Biochemist: The target is a bacterial iron-sulfur cluster carrier protein, with this sequence: MNSEQDKPIVEQSQPASQNTQSEVDPLELQQRIIRVLRSIFDPEIPVNIYDLGLIYKLEVQPTGEVYIRMTLTSPMCPSAATLPYEVEQKVRQVPGVKEVKLELVWDPPYHPSMMSDAARIQLGFFD

The starting design is a 63-residue minibinder: QKLSKEEILRNIERYLRFMKRSFRMYLEYKKKGEGPFANMFLFRYLLLKHIFERFIYKNIIKQ

The predicted pose of the binder on its target:
């Protein structure tokens, strides 16, 4: 039961170069990021961007590096800068996130079938 | 979550404005021969129309 290997986790990480950064479980960090994405809404469609289906890829590393591939509901130039900027800023503020790389893509083009089932139920598409 | 009469009217104006713009952009991109982008605007218009109709039902008809 008592393993003397507790020290490799803490001390062998070279105290001189070890900053007091706590690593988080990538799955837990991903869930925190998803909660933030669910708080961000399309400026015209009253559905959060995660349930709307605008996030095509979310990759989270234990180091806190985050990659996001996303799209928009329309290719409008001025608003095309606003929403990706808000996403990047808010995700960067999540505890445990160190870097955010966001890629805005247009392929595949967004289609409403990309909405989550929960969002479709909320909007009354199954009534 | 009852909205005031003023809030309801403000939302109606907002939805109609968004729908009008989306449909105008659909027509513009269709005229340009930009089919995939035109379709994105059409889909957005139809989604907004559905949301708007449900808003009317919940806040004017049902209430």

How does it sit?

Structural biologist: All structures and effects here are model predictions, plausible but untested by experiment. The binder's second helix makes most of the contacts. Its F37, M40 and F41 gather around target P75, while L47, H50, I51 and R54 cover target I45, P46 and L123 to F125. Its R44 joins R21, from the first helix, in forming salt bridges to target E44.

Biochemist: What does Y15->N/F41->R do to the binder?

Structural biologist: Y15 grazes target P46, and F41 rests on target S74 and P75. The variant ranks far lower, with no reliable placement. A charge beside proline may be costly, but either substitution could be responsible.

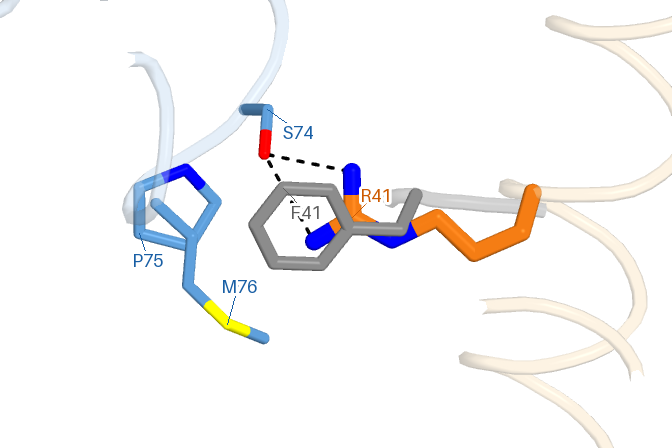
F41->R near target S74, P75 and M76, with the old side chain gray, the new one orange and target residues blue. Here and below, any dashes link polar atoms that lie close in one sampled model; the text follows the consensus of the predictions, so the two can differ.

Biochemist: And L42->F/R44->H?

Structural biologist: L42 has no lasting contact, while R44 pairs with target E44. This is a better predicted binder and becomes the best design so far. H44 hydrogen-bonds to target E44 and T73 and lies against target I45 and S74. Elsewhere, R14 gains a hydrogen bond to the backbone of target P43, and I51 reaches target I45. Since F42 stays out of contact, the compact, polar histidine is the likelier cause.

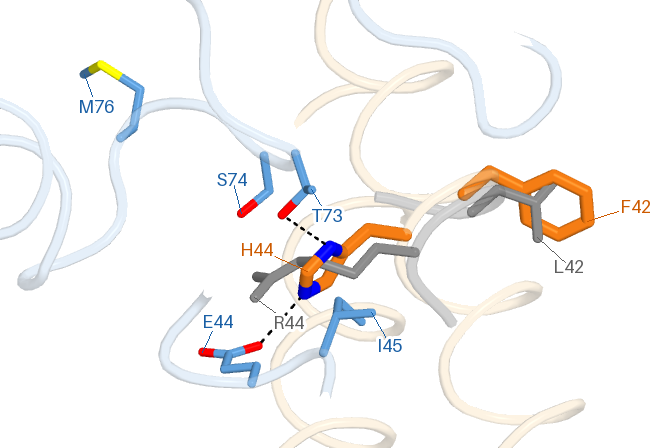
R44->H/L42->F, with target E44, I45, T73 and S74.

Biochemist: What about R14->L/M40->Y/F43->V/R54->V?

Structural biologist: R14 makes that backbone bond, and M40 touches target P75, W106 and P109. F43 and R54 meet target H111 and G124, respectively. The set is predicted to destabilize the complex greatly. No clear pose emerges, though tyrosine might crowd the space methionine fills.

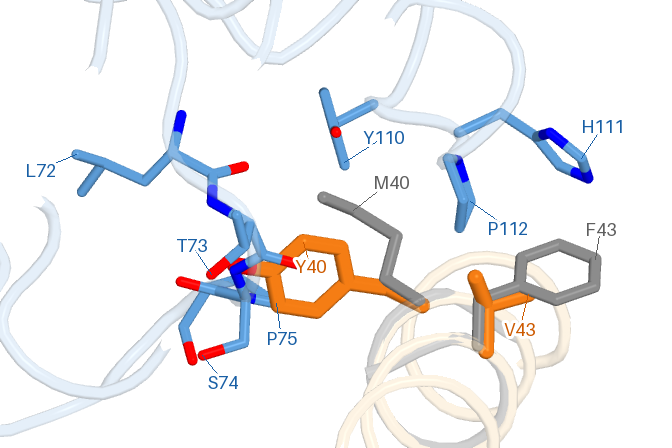
M40->Y/F43->V overlaid on the earlier design's pose, near target P75, Y110 and H111.

Biochemist: How does F43->M/L48->N fare?

Structural biologist: F43 touches target H111, and L48 lies against target E44 and I45. It ranks far lower and cannot be placed confidently. Polar asparagine may be a poor partner for the target's isoleucine.

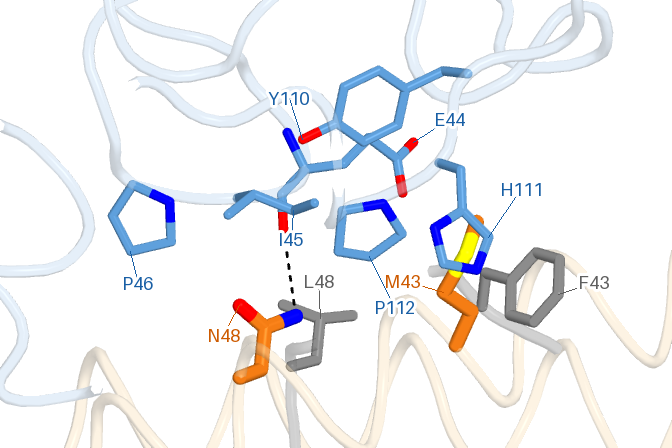
F43->M/L48->N, with target E44, I45 and H111.

Biochemist: And R21->A/M40->L?

Structural biologist: R21 pairs with target E44 and touches target P78; M40 sits among target P75, W106 and P109. The result is a much poorer predicted binder, without a dependable pose. Alanine cannot form the salt bridge, and branched leucine may fit less well than flexible methionine.

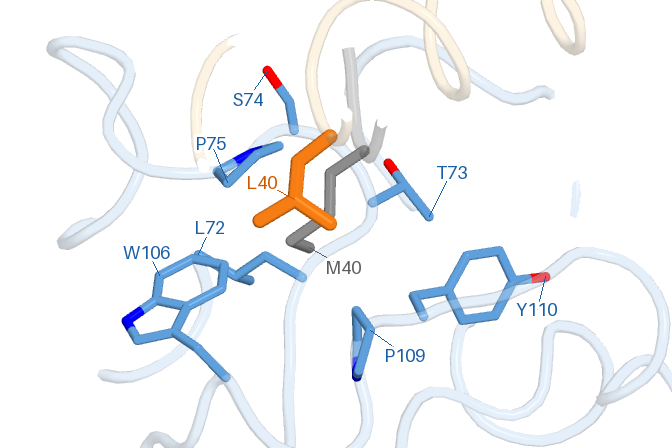
M40->L beside target P75, W106 and P109.

Biochemist: What happens with I51->N/R54->H?

Structural biologist: I51 nestles against target I45, P46 and L123, and R54 against target G124. The variant ranks far lower. Its placement is uncertain, but a polar amide plausibly suits that hydrophobic patch badly.

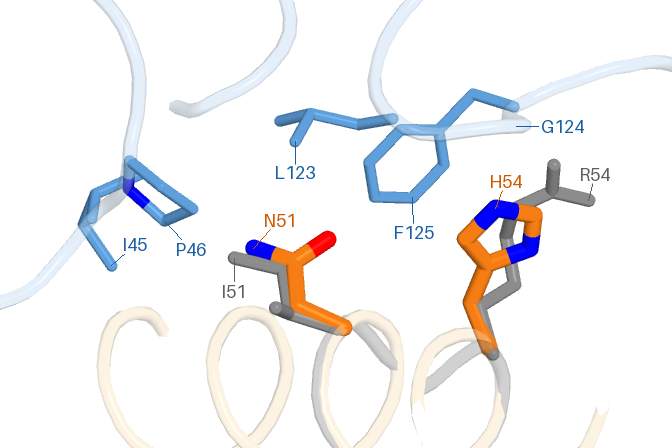
I51->N/R54->H overlaid on the earlier design's pose, near target I45, P46, L123 and G124.

Biochemist: And Y29->R/I51->L?

Structural biologist: Y29, on the first helix, brushes target M76, and I51 occupies that same patch. The pair is predicted to destabilize the complex severely, leaving no trustworthy pose. Leucine is still hydrophobic, so either its shape or the new charge at 29 may matter.

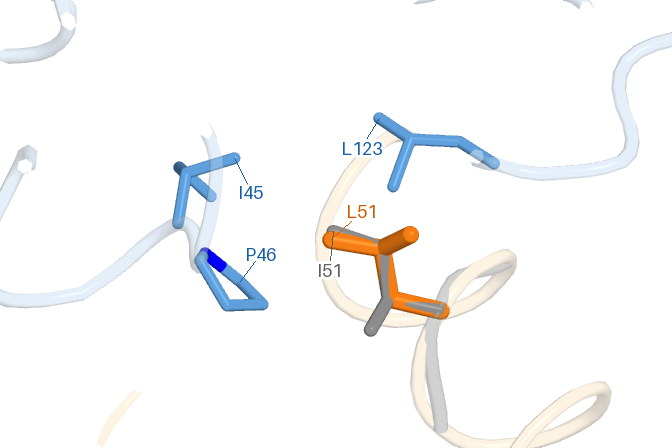
I51->L beside target I45, P46 and L123.

Biochemist: What about F18->R/H44->N?

Structural biologist: F18 leans on target E44, and H44 hydrogen-bonds to target E44 and T73. This ranks lower. N44 keeps only the contact with target S74. R18 touches target E44 and bonds to the backbone of target P43, while R14 loses that bond. Losing histidine's hydrogen bonds probably contributes.

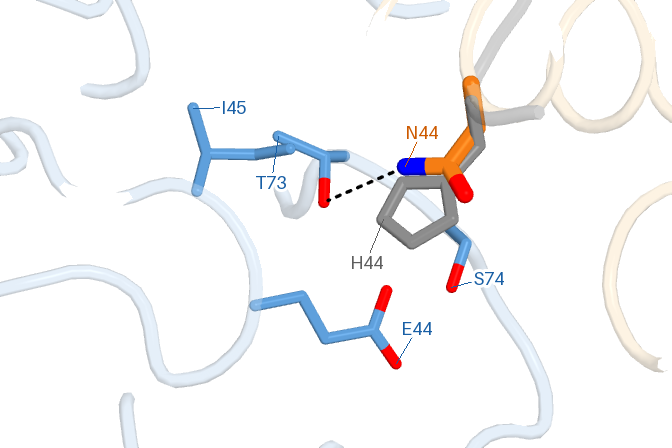
H44->N among target E44, I45, T73 and S74.

Biochemist: How about F18->E/R21->F/Y29->W/H50->Y?

Structural biologist: F18 and R21 meet target E44, and Y29 skims target M76. H50 bonds to the backbone of target L123 and rests on target F125. This is a far poorer predicted binder, with no settled pose. Adding an acid near target E44 while removing its arginine partner could cause repulsion, though no substitution is isolated.

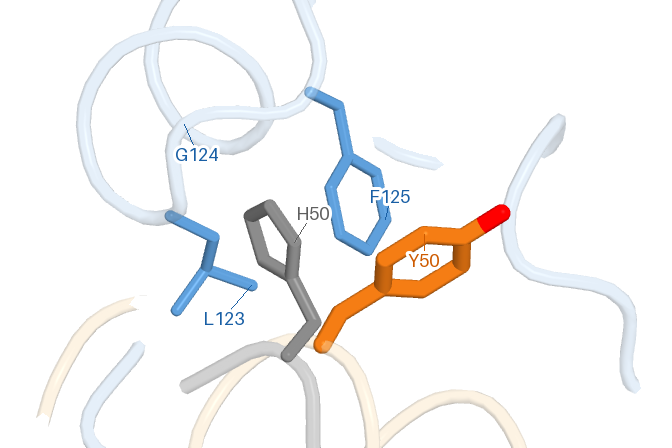
H50->Y beside target L123, G124 and F125.

Biochemist: And Q1->N/P36->V?

Structural biologist: Neither the terminal Q1 nor P36, in the second helix, holds a target contact. The variant ranks higher, and both substitutions carry forward. V36 now meets target P109, while N1 stays free. The added hydrophobic contact may help, as may removing a proline from the helix.

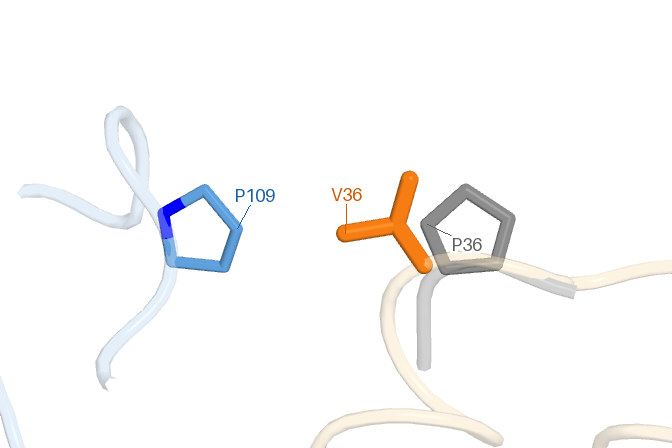
P36->V beside target P109.

Biochemist: What does M40->F/F43->W/H50->D/R54->M do?

Structural biologist: M40 touches target P75, W106, P109 and Y110, and F43 covers target H111 and P112. H50 bonds to target L123, and R54 here pairs with target D127. The variant ranks far lower and lacks a reliable pose. Bulkier rings and lost polar contacts are both possible causes.

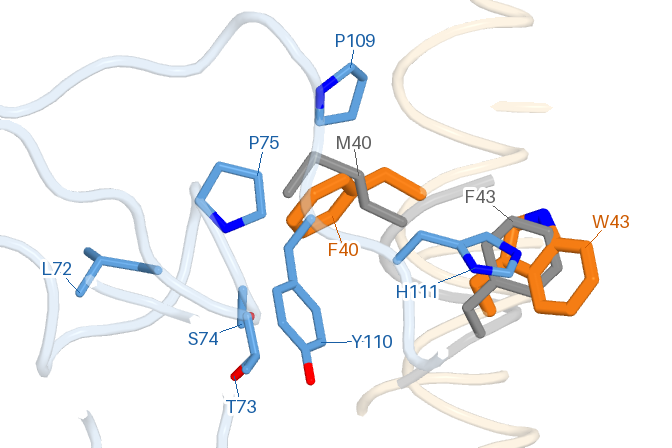
M40->F/F43->W, with target P75, P109, Y110 and H111.

Biochemist: And F43->T/H44->T?

Structural biologist: F43 lies on target H111 and P112, while H44 links target E44 and T73. The change is predicted to destabilize the complex strongly. T43 retains only target P112, and T44 only bonds to the backbone of target T73. Threonine seems too short to span histidine's partners.

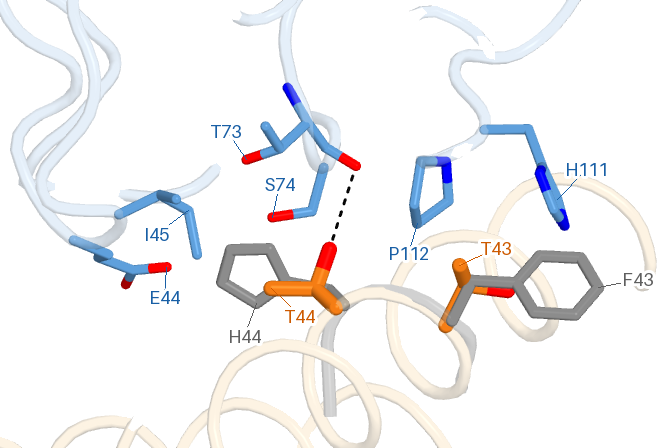
H44->T/F43->T, with target E44, T73, H111 and P112.

Biochemist: What about F18->H/F43->N?

Structural biologist: F18 contacts target E44, and F43 target H111 and P112. The result is a poorer predicted binder. H18 keeps its contact, but N43 hardly reaches its partners, and R14 loses its backbone bond. Asparagine's short reach may be part of the cost.

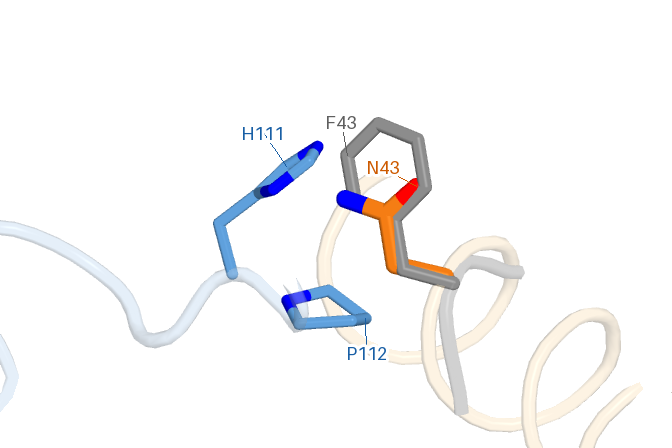
F43->N beside target H111 and P112.

Biochemist: And R21->M/F43->L?

Structural biologist: R21 supplies the salt bridge to target E44, and F43 sits as before. This ranks far lower. L43 still touches target H111 and P112, whereas M21 has no stable contact, which points toward the lost salt bridge.

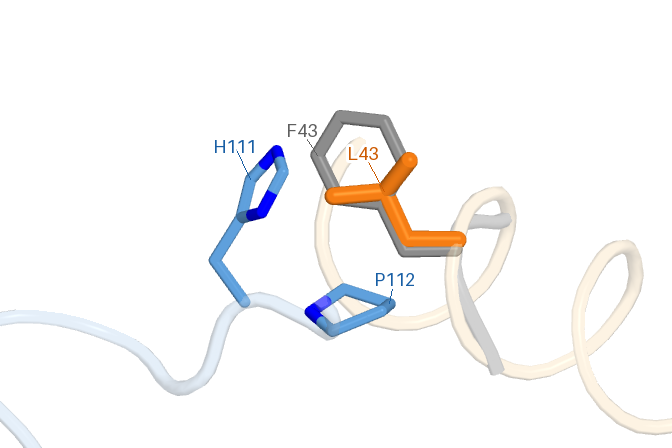
F43->L beside target H111 and P112.

Biochemist: How does R10->E/F18->Y/F41->S/F43->Q fare?

Structural biologist: R10 has no regular partner. F18 meets target E44, F41 target S74 and P75, and F43 target H111 and P112. The set is predicted to stabilize the complex and gives the best design so far. Y18 and Q43 preserve the old contacts, E10 stays free, and S41 only grazes target P75. Y29 now settles on that proline, perhaps compensating, while R14 loses its backbone bond. The contacts don't clearly explain the gain, and no single substitution can take credit.

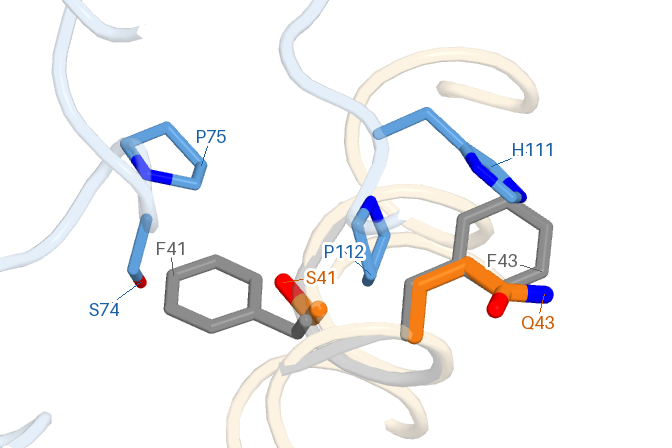
F43->Q/F41->S, with target S74, P75, H111 and P112.

Biochemist: And Y29->A/L47->I?

Structural biologist: Y29 covers target P75 and M76; L47 touches target I45, P112 and F125. The variant ranks lower. A29 loses contact, and I47 trades target F125 for target M115. L48 also slips off target I45, and I51 off target P46. Looser hydrophobic packing in both areas is the likely cost.

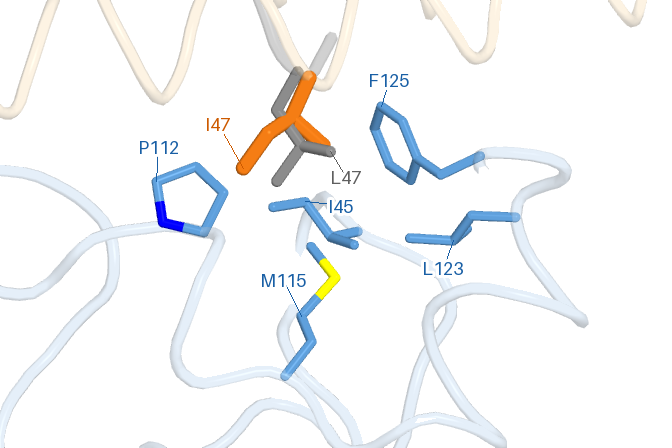
L47->I among target I45, P112, M115 and F125.

Biochemist: What about R21->L/M25->R/F37->I/I51->V?

Structural biologist: R21 pairs with target E44, M25 touches target M76, F37 target P75 and W106, and I51 target I45, P46 and L123. This is a much poorer predicted binder. L21 loses contact, R25 and I37 merely brush the target, and V51 keeps only target P46. H50 gains packing against target L123, but Y29 loses target P75 and M40 loses target W106. The missing salt bridge and thinner packing probably both count.

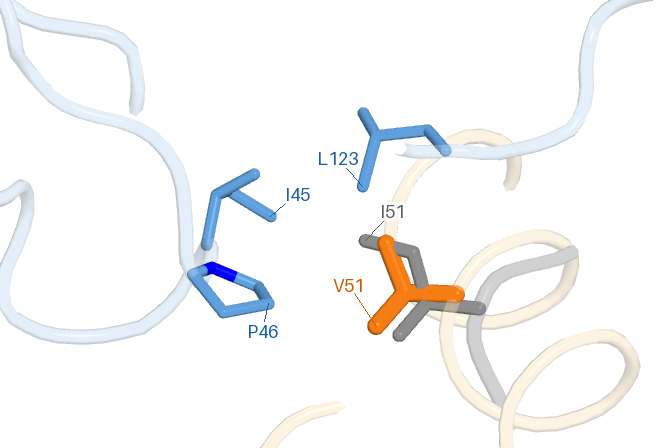
I51->V beside target I45, P46 and L123.

Biochemist: And E28->I/G35->D?

Structural biologist: Neither residue consistently touches the target. The variant ranks about the same and is not kept. The replacements make no steady contact either, which probably explains it.

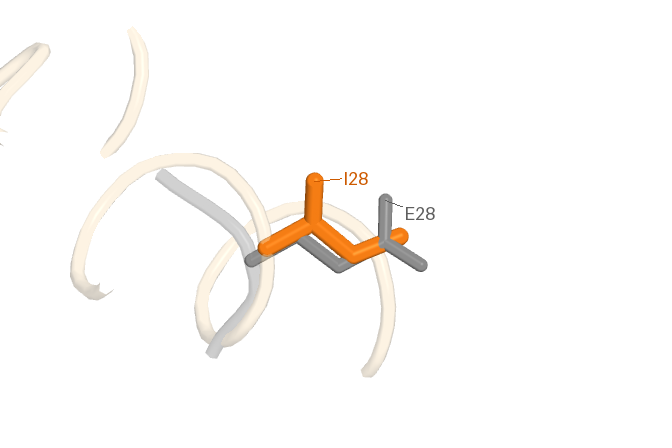
E28->I, with no target residue close enough to draw.

Biochemist: What does E6->K/N11->T/E13->K/K62->L do?

Structural biologist: E6, N11 and E13 lie in the first helix and K62 in the tail, all without lasting target contacts. Predicted binding is essentially unchanged, so the best design so far stays. The new side chains also remain off the interface, where charge changes seem to matter little.

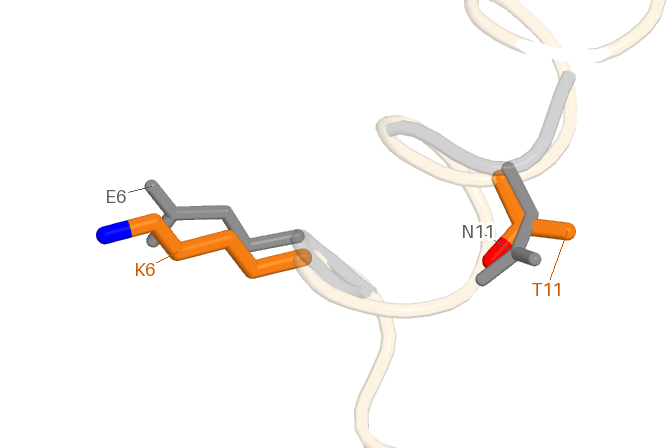
E6->K/N11->T, with no target residue close enough to draw.

Biochemist: Which design is best overall?

Structural biologist: It carries Q1->N/R10->E/F18->Y/P36->V/F41->S/L42->F/F43->Q/R44->H, ranks far higher than the start and has a confidently predicted interface. Its sequence is: NKLSKEEILENIERYLRYMKRSFRMYLEYKKKGEGVFANMSFQHYLLLKHIFERFIYKNIIKQ

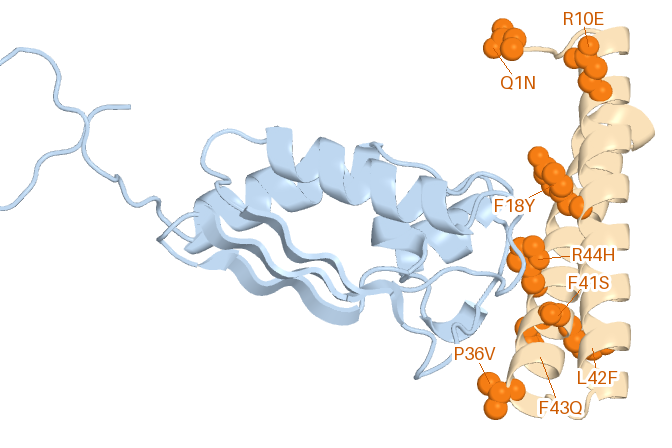
The whole final complex, with the target pale blue, the binder pale orange and side chains that differ from the start as orange spheres.

Biochemist: So what does this target want from a binder?

Structural biologist: The predictions favor specific polar partners for target E44: arginine at binder position 21 for a salt bridge, and histidine at 44, which also hydrogen-bonds to target T73. Tyrosine or phenylalanine at 18 packs alongside.

They also favor hydrophobic cover in two areas. Binder M25, Y29, V36, F37 and M40 fit around target P75, M76, W106 and P109. Binder L47, L48 and I51 cover target I45 and its hydrophobic neighbors, with H50 and R54 hydrogen-bonding to the backbone of target L123. Positions 41 and 43 need not be aromatic, since serine and glutamine serve in the best design.

What they disfavor is removing R21, shortening H44, or replacing M40 or I51, even with similar hydrophobic residues. Every such variant ranks lower, though each carries other substitutions too, so the cost of any one remains an inference.